# Mutating a minibinder against YhbQ

The target was the UPF0213 protein YhbQ from Erysipelotrichales.

Target sequence: MYYIYILRCVDDTLYTGITNHLEKRMHEHFTHSPKAAKYTLSHHPLYIAALFTCEDRSQASKLEYAIKHLPKAKKEALIAFHNQTLPLSYIRLYAFPLIHII

Starting binder: GKKELIERKKKVAEEVLEEQKEDYKKFLRDELGYDEVEMTPEFNPEYSTLRVTIKEIKSKDPNRPLGDADLINFVHPDPKNPNVLEVNMILPPQ

All structures and binding effects described here, however plausible, were computed rather than measured.

## The helical face and the patch around target L51

The first variant carried the binder mutations E19F/Y47L. E19, in helix 1, had hydrogen-bonded to target H100, while the loop residue Y47 lay against target H21, E23, K24 and H27. With these mutations, the complex was predicted to be far less stable. No reliable binding pose emerged, so there were no contacts to explain the loss, and the starting design remained the current lead.

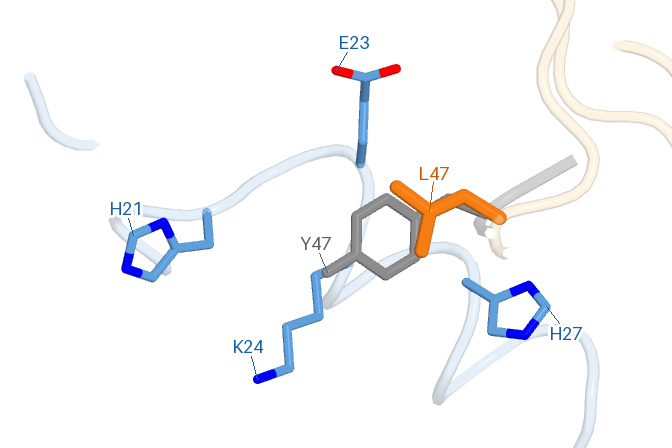
Y47L beside target H21, E23, K24 and H27, with the old side chain gray, the new one orange and target residues blue. These views use one predicted model apiece and draw its polar contacts as dashes; only those that persist from model to model count as bonds in the text.

In E15R/I90Y, E15 had only grazed target H100, whereas I90, on strand 4, rested on target L51 and L93. Grafting the pair onto the current lead loosened its predicted grip. Y90 met target L22 and L51, R15 stayed peripheral, and helix 1 traded target H100 and L98 for I101. A hydroxyl may have been unwelcome among those leucines.

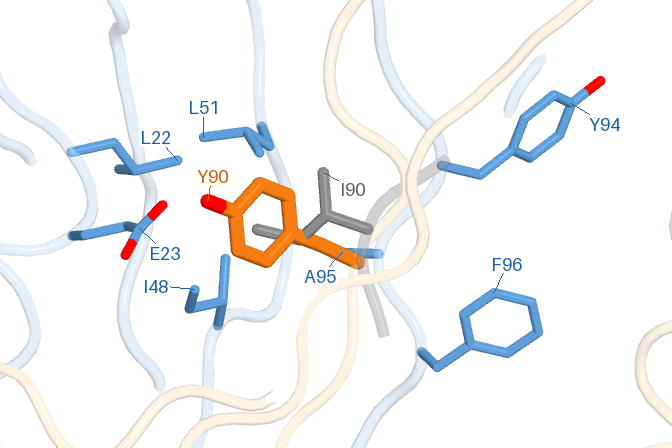
I90Y among target L22, I48, L51 and A95.

F74N/N83W changed a strand 3 ring nestled among target L22, E23, M26 and I48, and a loop residue that skimmed the target's C-terminus. Predicted binding deteriorated sharply, leaving no convincing pose. A small, polar asparagine probably could not cover that largely hydrophobic patch, though W83 may have contributed.

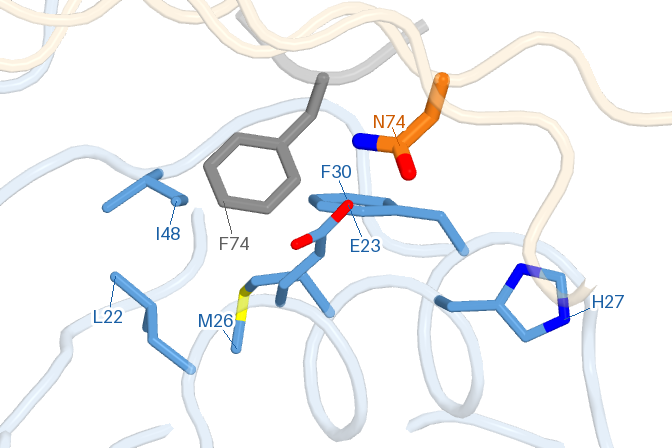
F74N with target L22, E23, M26 and I48.

I90V/P92I altered I90, against target L51 and L93, and P92, which only brushed target L93. It rendered the binder far more potent in the prediction and became the current lead. V90 contacted target I48, L51 and A95, and I92 reached target Y3 and L93. Helix 1 exchanged target H100 and L98 for I99 and I101. Better hydrophobic packing along strand 4 was a likely reason, although neither mutation was tested alone.

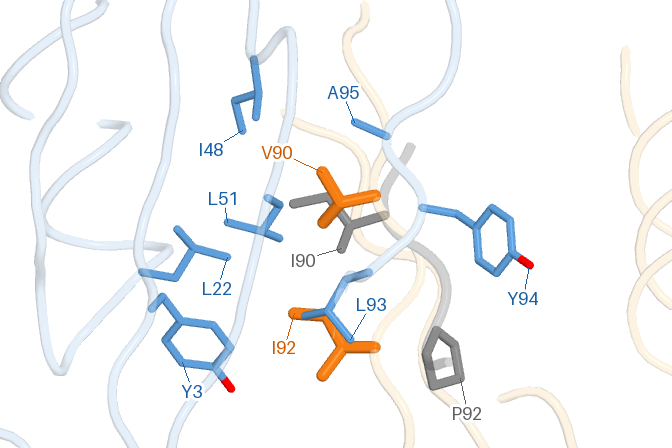
I90V/P92I with target Y3, I48, L51, L93 and A95.

## Binder helix 1 and the aromatic contacts

In L32K/Y47F, L32 had leaned on target Y94, and binder Y47 on the target's H21–H27 stretch. Swapped into the current lead, the pair hardly altered predicted binding and was not kept. K32 largely withdrew, while F47 lost target H21 but retained E23, K24 and H27. The tyrosine hydroxyl seemed dispensable.

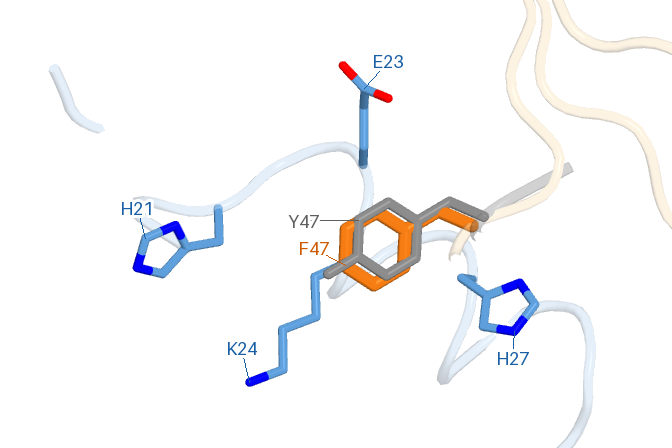
Y47F beside target H21, E23, K24 and H27.

E19Q/F27S changed E19, now at the margin of target I101, and F27, which lay on target Y94 and F96. When these mutations were introduced, predicted binding declined. Q19 made no lasting contact and S27 kept only target F96, suggesting that serine was too small to cover both rings.

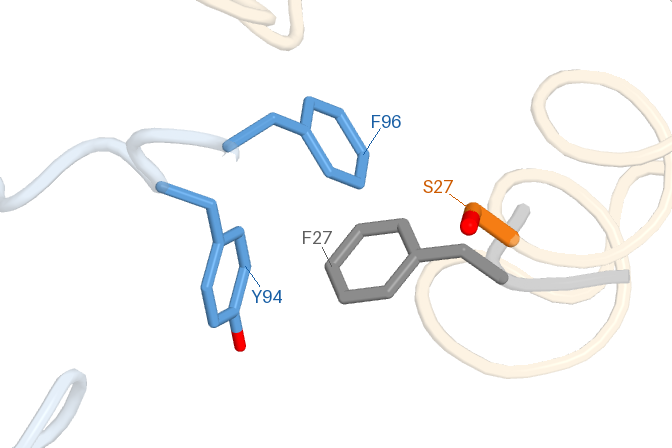
F27S with target Y94 and F96.

Q20W/F74Y replaced Q20, against target I99, and F74, among target L22, E23, M26 and I48. Once the binder acquired them, the modelled complex was less stable. W20 still touched target I99, but Y74 lost target L22. Either the hydroxyl fitted the patch poorly or the tryptophan was too bulky; both were plausible.

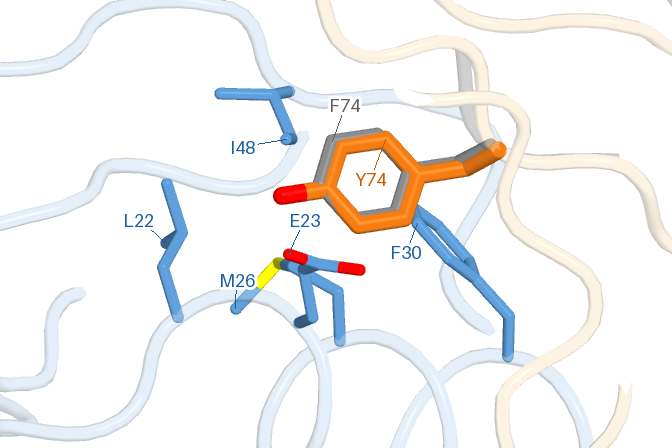
F74Y among target L22, E23, M26 and I48.

## Binder strands 3 and 4

In H76F/N88Q, H76 had rested on target F30, while N88 touched target Y47 and I48 and hydrogen-bonded to the backbone of target I48 and F96. Adding the pair improved the predicted grip, and this variant became the current lead. F76 stayed on target F30; Q88 preserved the hydrogen bonds and packed against target I48 and L98. A greasier partner for F30, the longer amide, or both may have helped.

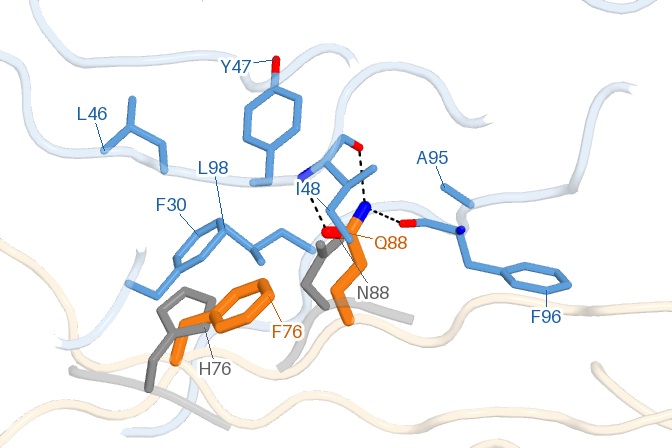
H76F/N88Q with target F30, I48, F96 and L98.

F74M/M89L altered the ring on target L22, E23, M26 and I48, and M89, which engaged target F96 through backbone and side chain. Relative to the current lead, computed binding deteriorated. L89 preserved its contacts, but M74 held only target M26, pointing to the loss of the broad ring as the likelier cause.

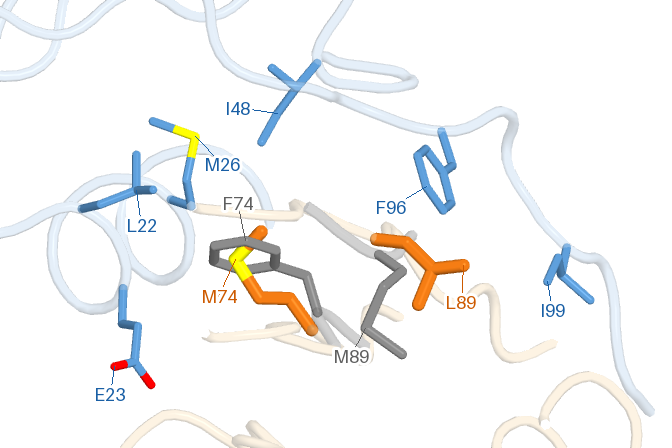
F74M/M89L with target L22, E23, M26, I48 and F96.

I72H/V90G replaced I72, against target E23, and V90, against target L51 and A95. It made the binder far less potent in the prediction, with no trustworthy pose. Glycine probably removed packing and loosened the strand, though the histidine's share could not be separated.

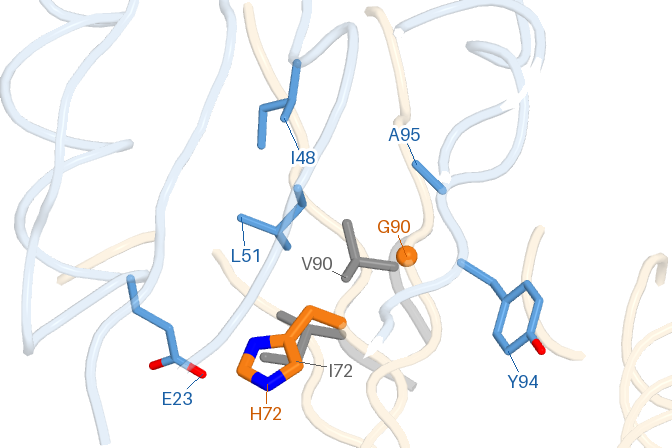
I72H/V90G with target E23, L51 and A95.

## Around target E23 and the C-terminal strand

In T49V/E86R, T49 had hydrogen-bonded to target E23, and E86 to target H100 while also touching L98. The swap left predicted binding essentially unaltered. V49 still contacted target E23, and R86 lay across target L46 and L98. Neither hydrogen bond appeared essential, unless the new packing compensated.

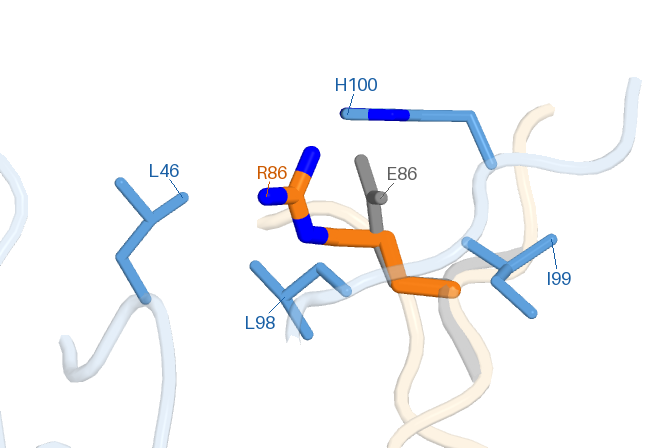
E86R with target L46, L98 and H100.

T49K/L85Y changed the same partner of target E23, together with L85, whose backbone by now paired with target I101 instead of the original H100. With both introduced, predicted binding declined steeply. K49 touched target E23 without a hydrogen bond, Y85 kept the pairing, and binder P93 replaced I92 on target L93. These modest shifts did not explain so large a drop.

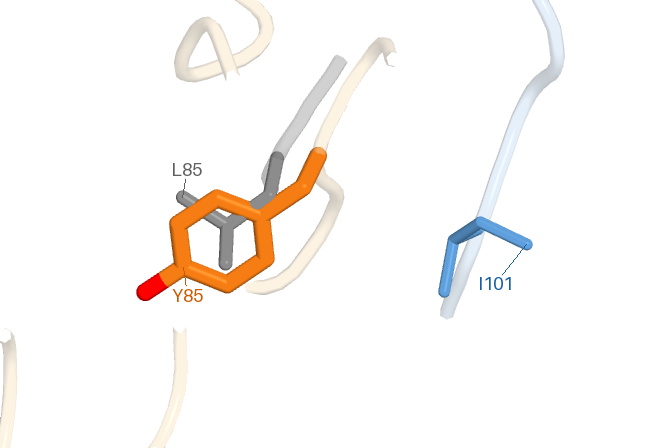
L85Y beside target I101.

E86F/V90F placed rings where E86 had met target L98 and H100, and V90 target L51 and A95. The resulting complex was predicted to be about as stable as before. F86 added target L46 and F90 added target I48, but the hydrogen bonds from position 86 to target H100 and from binder Q88 to target F96 disappeared. Gains and losses may have cancelled.

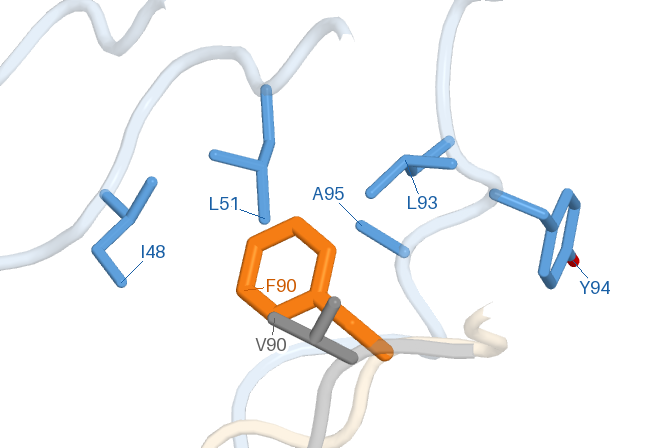
V90F among target I48, L51 and A95.

Y47E/E86R changed the binder's tyrosine along target H21–H27 and its glutamate on target L98 and H100. Computed binding persisted at about the same level. E47 retained target E23, K24 and H27, while R86 packed on target L46, L98 and H100 and hydrogen-bonded to the L46 backbone. Binder position 47 apparently needed no ring, at least alongside R86.

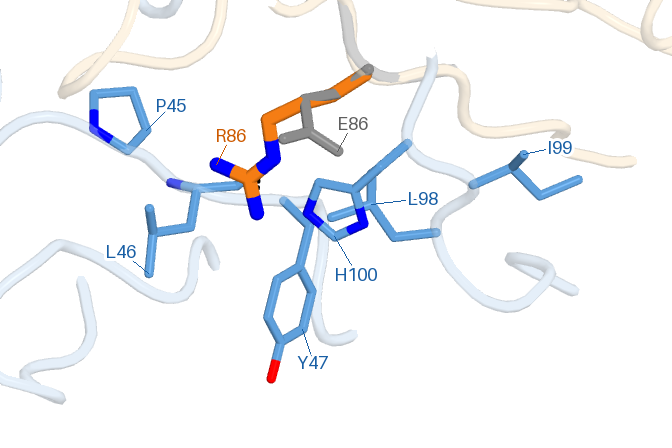
E86R with target L46, L98, H100 and their neighbours.

## The loops, the strand pairing and target F30

E46V/V84T involved loop residues: E46 at the fringe of target H27, and V84 on target H100. It left the binder neither more nor less potent in the prediction. V46 remained marginal and T84 contacted target I102 instead, as might be expected of permissive positions at the rim.

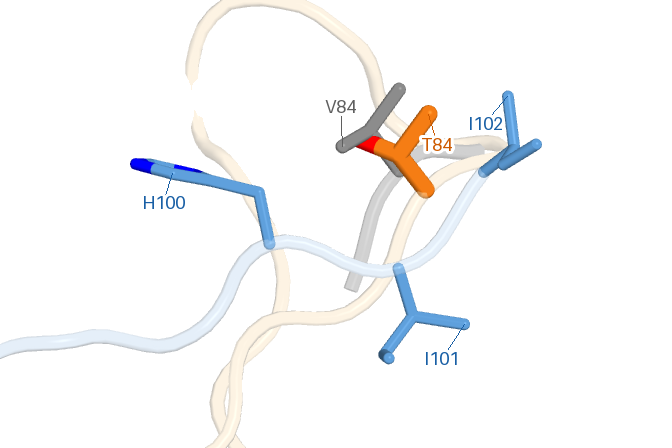
V84T with target H100, I101 and I102.

F76G/L85H replaced the ring on target F30 and the leucine whose backbone paired with target I101. Swapped into the current lead, it severely impaired predicted binding. H85 maintained the pairing, but G76 had no persistent contact. Uncovering target F30, loosening strand 3 and giving up the leucine could each have contributed.

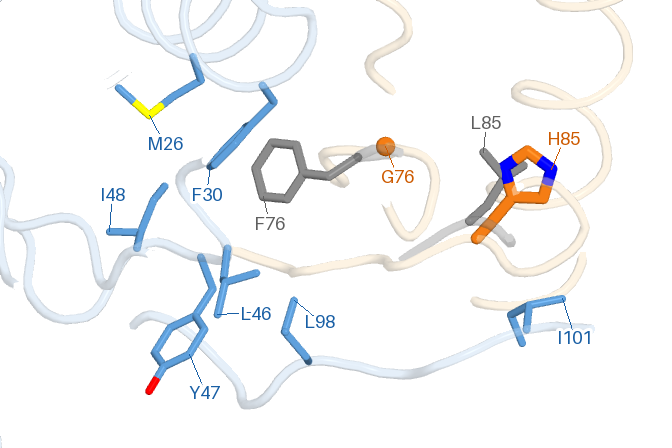
F76G/L85H with target M26, F30 and I101.

In L85I/V87Y, the original residues had made backbone hydrogen bonds to target I101 and I99, respectively. When the pair was introduced, modelled binding declined. The pairing survived and Y87 reached target I101, but binder V16 lost target I99 and binder P79 lost target L46. The tyrosine may have crowded helix 1.

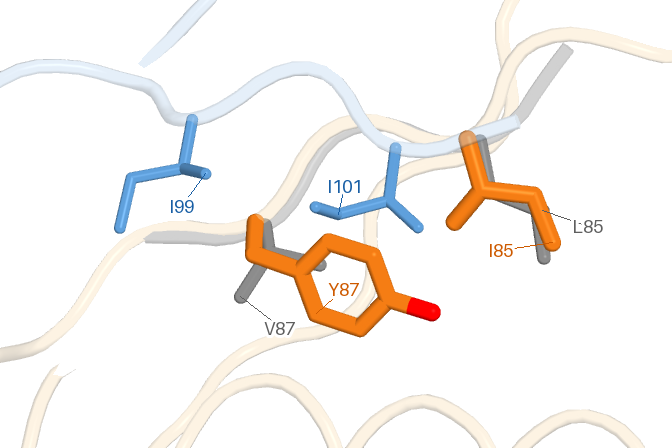
L85I/V87Y with target I99 and I101.

Q20S/F76V shortened the side chains touching target I99 and F30, respectively. With both in place, the complex was expected to be about as stable as the current lead, which was retained. S20 lost steady contact, whereas V76 still reached target F30, suggesting that a modest hydrophobic group sufficed there.

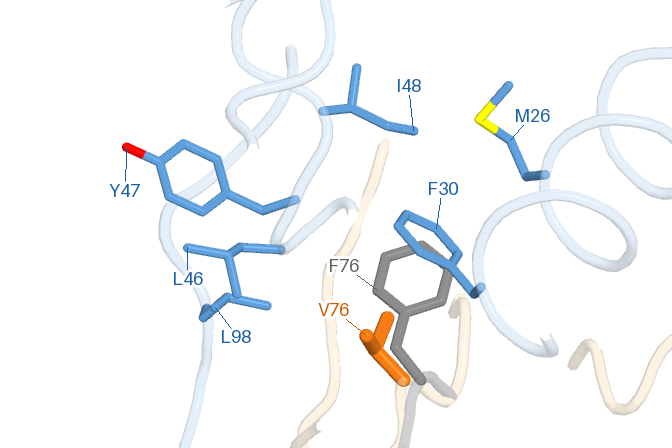
F76V with target M26, F30 and I48.

## The whole interface

The best design carried H76F/N88Q/I90V/P92I and was predicted to bind far better than the start, with a confidently modelled interface.

Final binder: GKKELIERKKKVAEEVLEEQKEDYKKFLRDELGYDEVEMTPEFNPEYSTLRVTIKEIKSKDPNRPLGDADLINFVFPDPKNPNVLEVQMVLIPQ

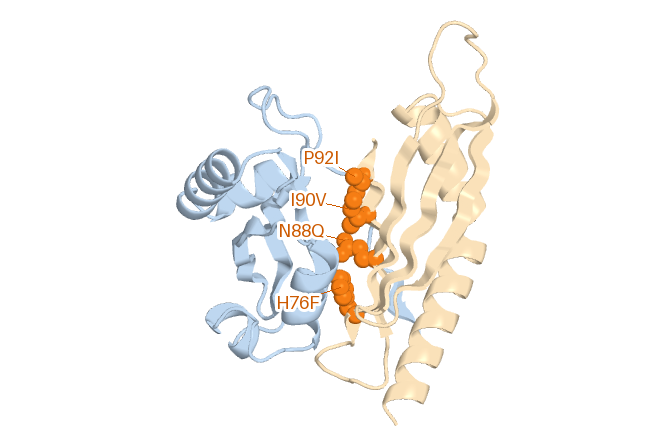
The final complex, with the target pale blue, the binder pale orange and the side chains of H76F/N88Q/I90V/P92I as orange spheres.

The predictions favored a strand pairing through binder positions 85, 87, 89 and 91 with target I101, I99, F96 and Y94, flanked by hydrophobic packing. They preferred binder F74 on target L22, M26 and I48, binder F27 over target Y94 and F96, and a nonpolar residue at 76 against target F30. Binder V90 and I92 together suited the region around target L51 and L93, while Q88 offered an amide to the target backbone. Binder R51 formed a salt bridge with target E23 but was never varied; positions 46, 47, 84 and 86 each tolerated some substitution.

The predictions disfavored variants that replaced binder F74 or L85, or put glycine at 76 or 90, serine at 27, or tyrosine at 87 or 90. Because mutations always came in pairs, each of these single-position preferences remained an inference.